Substitutions in a nanobody against ribosomal protein bS6

The target is small ribosomal subunit protein bS6 from an unclassified Candidatus Pelagibacter.

Target sequence: MKLYEHTIITKPNLTKSQLEEVHNSLKSLIEKNSGKIIKIEEWGMLNFSQPIKKTKKGFYSHLKIECPGENILELEKNESINSSILRFLTVKVKKHDLESNYFTLKNPQEGLTNKTKDNETK

Starting nanobody, numbered sequentially rather than by an antibody scheme: QVQLQESGGGLVQAGGSLRLSCAASGSIVSNFRPGWYRQAPGKQRELVAVILGAIPSSADSVKGRFTISRDNAKNTVYLQMDSLRPEDTAVYYCNAYEVFRNGENYWGQGTQVTVSS

A model of the two together, with the target as the first chain:
Amino acid sequence: MKLYEHTIITKPNLTKSQLEEVHNSLKSLIEKNSGKIIKIEEWGMLNFSQPIKKTKKGFYSHLKIECPGENILELEKNESINSSILRFLTVKVKKHDLESNYFTLKNPQEGLTNKTKDNETK
Amino acid sequence: QVQLQESGGGLVQAGGSLRLSCAASGSIVSNFRPGWYRQAPGKQRELVAVILGAIPSSADSVKGRFTISRDNAKNTVYLQMDSLRPEDTAVYYCNAYEVFRNGENYWGQGTQVTVSS
Repeated sequence: MKLYEHTIITKPNLTKSQLEEVHNSLKSLIEKNSGKIIKIEEWGMLNFSQPIKKTKKGFYSHLKIECPGENILELEKNESINSSILRFLTVKVKKHDLESNYFTLKNPQEGLTNKTKDNETK
Repeated sequence: QVQLQESGGGLVQAGGSLRLSCAASGSIVSNFRPGWYRQAPGKQRELVAVILGAIPSSADSVKGRFTISRDNAKNTVYLQMDSLRPEDTAVYYCNAYEVFRNGENYWGQGTQVTVSS
């Protein structure tokens, strides 16, 4: 088991439900080989300096993962064919920073109306 | 060991410009998500701009006014700050996330930016 930090950028027009579907599909791929997603940081909507696929912004999600390395290969293969995902990047790390909150924008799920914010930083 | 040093802060009139620099002392082998953050008095540190996967991005609060860039040959990350406003007054921190050696976050000590009306 190794530690990975995986960041995805999704299309800005996903609904809350569609974003949750993306996250759940990634979770299922990781859990398939006894991996786990330790934390998801939703960084929220950020504005690109240059458009990506004619899109000026995207929703950033950052996943802190513990899994075998082959899980990451399968994850990235799946993401490369997912039309909701604009970009992804994985790095191997020795340690996850689970305590910091300043990588996350305030109210990262703007446009997502069904989630409570009371438990978000815990 | 890697240490980050911010520079370029100071006092500036509203509407003015500043360019912040973040130089690494020592050698950063890679910097996965170079970023600029700021903290105003009484507020939480917040993301201003980041480069991820070669994509520079900025928060809505600085959209169109601040631009992050990097010069890998100099191990330096920049924040070009244009059309400055009094609400941009804060301590600005650079962050580097070194991934090839130890997977750790590195923070500078910060540089003060004060925008007068």

Nothing here was measured: all structures and effects on binding are computed predictions.

The first step puts S58L in the nanobody's CDR2 and N102Q in CDR3, and ranks far worse than the start, which stays the parent. The backbone of S58 hydrogen-bonds to target N47, while N102 only grazes target K94. The variant cannot be placed reliably on the target, so its contacts offer no explanation.

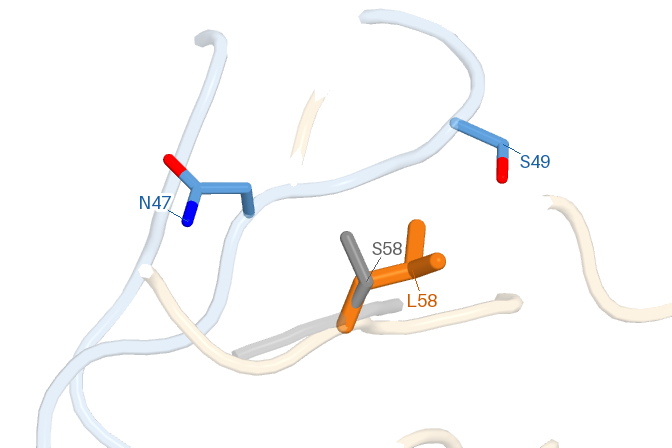
S58L laid onto the parent's pose near target N47 and S49, with the old side chain gray, the new one orange and target residues blue. Each close-up shows one of several predicted models, with close polar atoms joined by dashes; the discussion ignores those that don't recur across predictions.

Pairing S57N with S58D in CDR2 is strongly disfavored by the calculation. In the parent, S57 hydrogen-bonds to target Y60, right beside the backbone pairing at position 58. No dependable pose emerges for the variant; larger polar groups may fit poorly where the chains run so close.

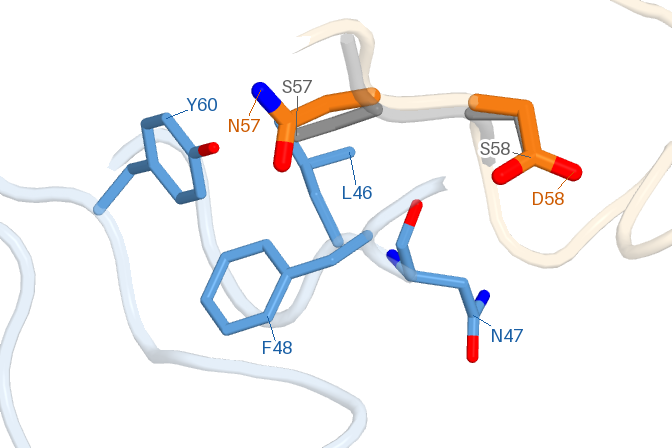
S57N and S58D laid onto the parent's pose, with target L46, N47, F48 and Y60.

V50I with S57G, again in CDR2, has a large negative predicted effect. V50 only brushes target L46, and glycine removes the serine hydroxyl next to target Y60 while making the loop more flexible. That could explain why the variant finds no convincing pose, though isoleucine's extra bulk may contribute.

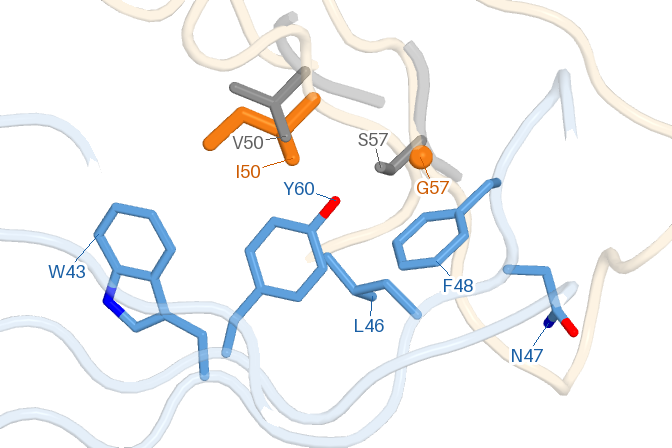
S57G and V50I, with target W43, L46, N47, F48 and Y60.

The next step combines S58M with G103I in CDR3 and ranks far worse. G103 sits lightly against target V93, K94 and K95. Both substitutions put hydrophobic bulk where a small residue was, but the resulting complex is too uncertain to show which matters.

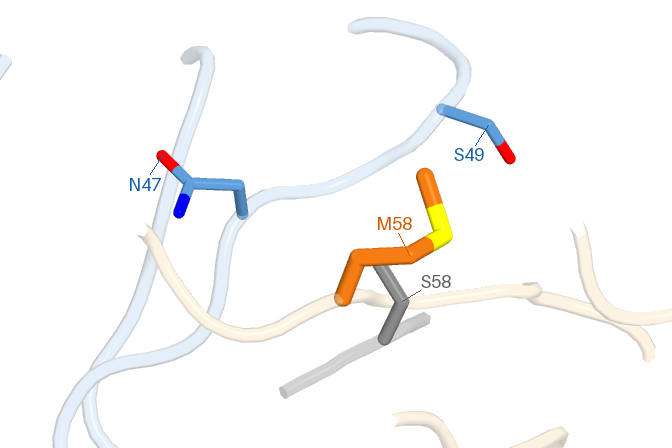
S58M, with target N47 and S49.

G103I, now paired with G53A in CDR2, is predicted to bind more weakly. Alanine grazes target L89 just as glycine does, and I103 makes no lasting contact with the target. The design seems to give up glycine's backbone freedom without gaining any packing.

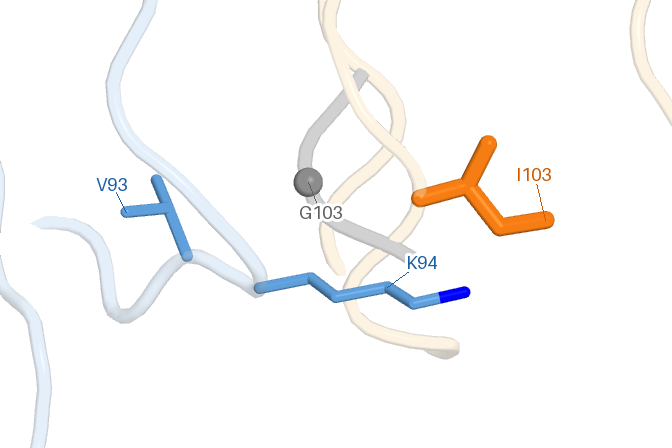
G103I, with target V93 and K94.

I55N in CDR2 with Y97E in CDR3 is predicted to be very damaging. I55 rests against target F48, I52 and R87, while Y97 lies against target V93 and hydrogen-bonds to target E5. The variant has no reliable pose. Plausibly, asparagine is too polar for the first site and glutamate is repelled by E5 at the second.

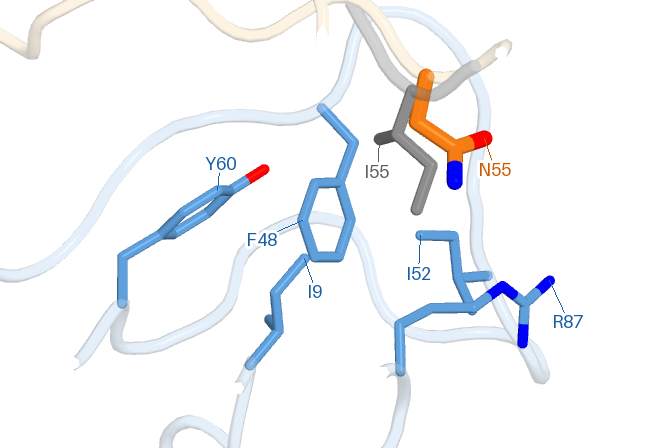
I55N laid onto the parent's pose, with target I9, F48, I52, Y60 and R87.

V99G with F100L, both in CDR3, ranks better and becomes the parent. Valine's packing against target V91 gives way to glancing contacts with target K92, V93 and K94, and L100 brushes the target where F100 had no steady contact. Elsewhere, binder R33 gains a salt bridge to target E5, and binder L52 takes over from F32 against target L89. The benefit may come from this resettling, since neither new residue makes much contact itself.

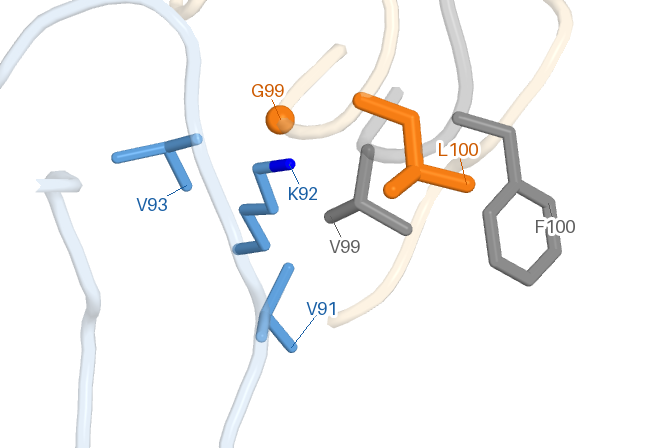
V99G and F100L, with target V91, K92 and V93.

On this parent, the CDR2 substitutions L52T and I55D are strongly disfavored by the calculation. L52 lies across target T7, Y60 and L89. Threonine shortens that reach, and aspartate brings charge toward target F48 and I52. No trustworthy pose results, suggesting that any attraction to target R87 cannot replace the nonpolar contact.

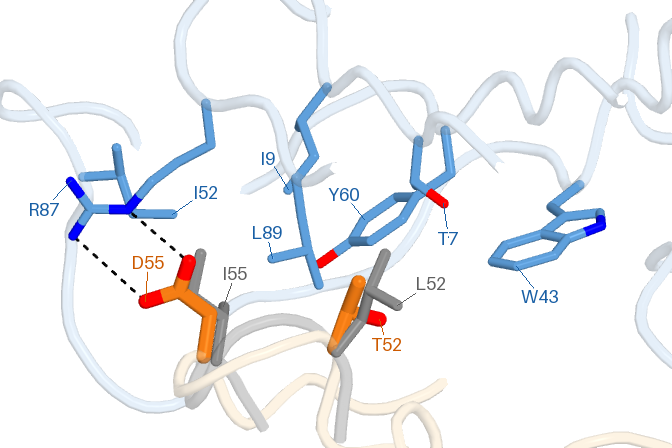
L52T and I55D, with target T7, I52, Y60, R87 and L89.

F32G in CDR1 with L52Q is predicted to bind much more weakly. Glycine loses the ring's contact with target V91. Q52 hydrogen-bonds to target T7 and meets W43 and Y60, but leaves L89. Binder R33 also loses its bonds to target E5 and H62, perhaps because the neighboring ring helped position it.

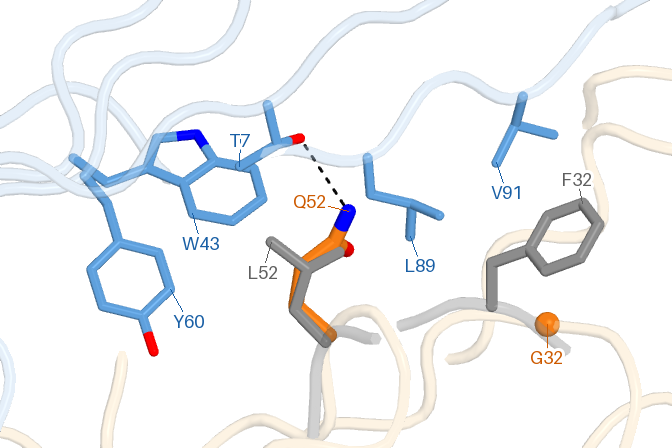
L52Q and F32G, with target T7, W43, Y60, L89 and V91.

Introducing I55W and G103W has a strongly negative predicted effect. W55 keeps target I52 and R87 but loses F48. W103 does pack along target K92, V93 and K94, yet the salt bridge from binder E104 to target K95 disappears, as does the packing of Y97 on target E5. The big rings appear to displace more useful contacts than they add.

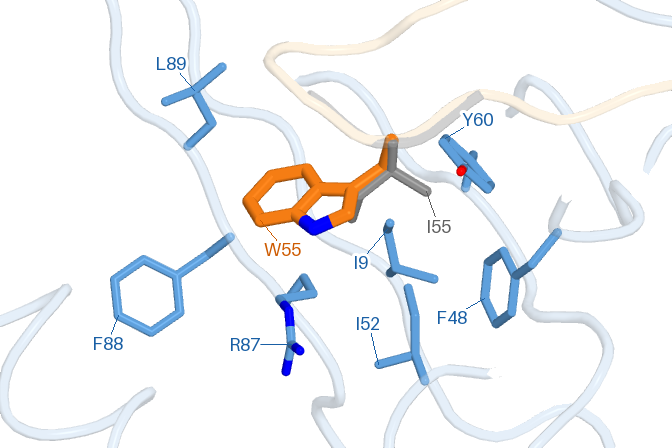
I55W, with target I9, F48, I52, Y60 and R87.

F32Y with Y97Q is predicted to be advantageous, and both are carried forward. Y32 retains the ring contact with target V91 and now also packs against and hydrogen-bonds to target E5. Q97 preserves a hydrogen bond to E5 while giving up tyrosine's packing, and binder R33 loses its salt bridge there. A hydroxyl-bearing ring seems well suited to a site where a valine adjoins a carboxylate, although neither substitution is tested alone.

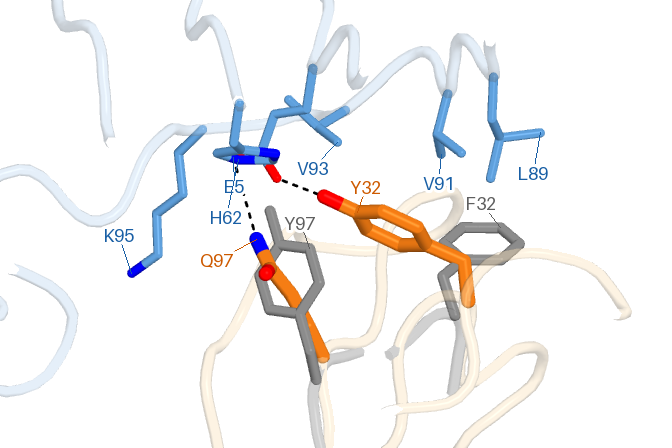
F32Y and Y97Q, with target E5, H62, L89, V91, V93 and K95.

P56H in CDR2 with G99S in CDR3 is favored by the calculation and gives the next parent. Both positions bond through the backbone before and after, 56 to target S49 and 99 to target K94. Proline's packing on S49 goes, binder S57 packs on target Y60 instead of F48, and L52 lets go of Y60. These small exchanges do not clearly explain the gain.

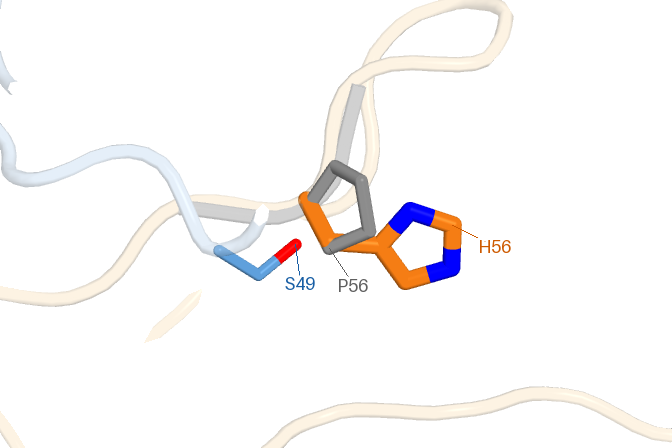
P56H, with target S49.

The aromatic pair L52F and I55Y ranks far worse. F52 adds target I9 and Y60 to leucine's contacts, and Y55 hydrogen-bonds to target R87 but loses F48. Farther off, Y32 stops packing on target E5, R33 leaves target F103, and S99 loses its bond to target K94. Extra bulk in CDR2 may keep the other loops from seating.

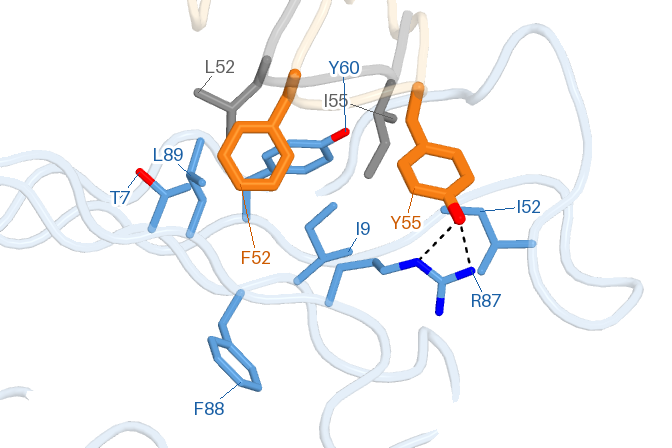
L52F and I55Y, with target T7, I9, I52, Y60, R87 and L89.

With L52I and S58R, the nanobody is predicted to bind far more weakly. R58 keeps the backbone pairing with target N47, while the new isoleucine trades target T7 for W43 and Y60. The hydrogen bonds from R33 to target H62 and from S99 to target K94 vanish. Branching at position 52 may matter, but the arginine could equally be responsible.

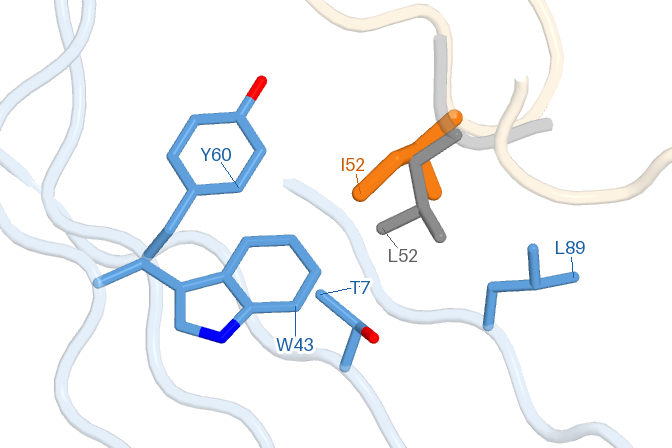
L52I, with target T7, W43, Y60 and L89.

Y32S with S58Y is predicted to be highly damaging. Serine loses target E5 and only skims L89 and V91. Y58 still bonds to the backbone of target N47, but the nanobody shifts, with R33 losing target H62 and F103 and framework Y37 losing target Y102. As with F32G, removing the ring coincides with a disturbed R33.

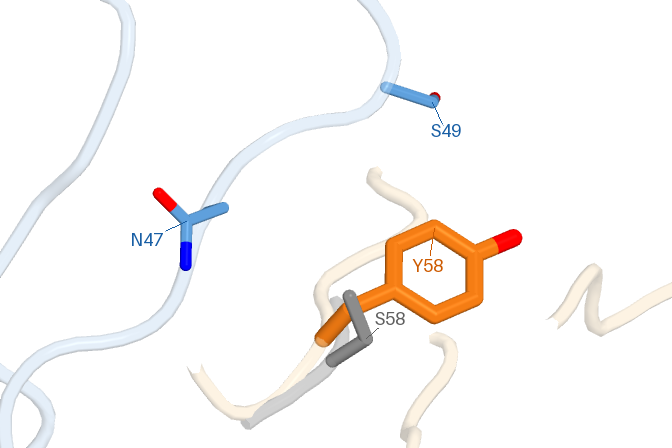
S58Y, with target N47 and S49.

For L52M with the reversion S99G, the predicted effect is strongly negative. Methionine adds target I9 and Y60 to leucine's contacts, but G99 lacks the backbone bond to target K94, and Y32 no longer packs on target E5. Glycine made that bond in an earlier parent, so methionine may be altering how the loops sit.

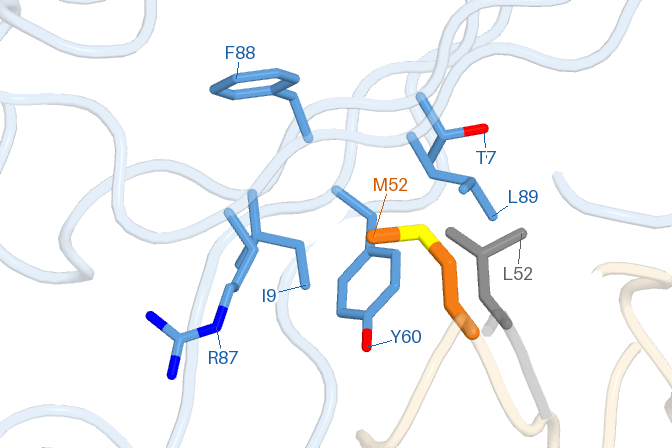
L52M, with target T7, I9, Y60, R87, F88 and L89.

S57R with R101S in CDR3 ranks far worse, leaving the parent unchanged. S57 is tucked against target L46 and Y60, whereas R101 scarcely reaches target K94. The variant's placement is uncertain, but arginine is probably too large for the space serine fills.

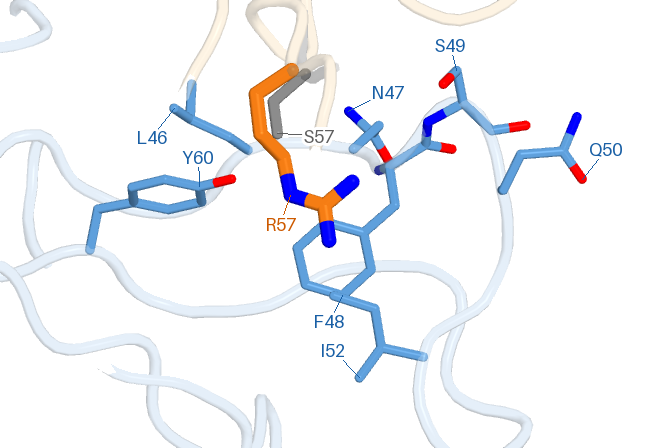
S57R laid onto the parent's pose, with target L46, N47, F48, S49 and Y60.

The best design overall carries F32Y, P56H, Y97Q, V99S and F100L, and ranks far better than the start, with a confidently predicted interface.

Its sequence: QVQLQESGGGLVQAGGSLRLSCAASGSIVSNYRPGWYRQAPGKQRELVAVILGAIHSSADSVKGRFTISRDNAKNTVYLQMDSLRPEDTAVYYCNAQESLRNGENYWGQGTQVTVSS

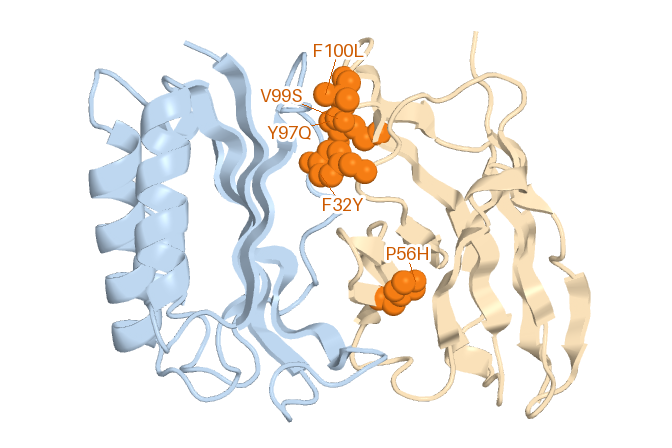
The whole final complex, with the target pale blue, the binder pale orange and side chains that differ from the start as orange spheres.

Against this target, the predictions favor medium-sized aliphatic side chains in CDR2: leucine at 52 against target T7 and L89, and isoleucine at 55 against target F48, I52 and R87. Beside them, binder positions 56 and 58 pair their backbones with target S49 and N47. Histidine is accommodated at 56, while serine is preferred at 58 and at 57, where it bonds to target Y60.

Around target E5, the calculation favors tyrosine at binder 32, introduced together with glutamine at 97. Binder R33 bridges to E5 again in the final model and also contacts target W43, H62 and F103. In CDR3, a small residue at 99 bonds to the backbone of target K94, while E104 and N105 meet target K95 and D97. Framework Y37, R45 and W107 cover target Y102, though they are never varied.

The predictions disfavor designs that remove the ring at 32, replace the serines at 57 and 58, put polar or bulkier residues at 52 and 55, or enlarge G103. Because substitutions come in pairs, each preference is an inference. The recurring pattern is that added local contact does not help predicted binding when established contacts elsewhere are lost.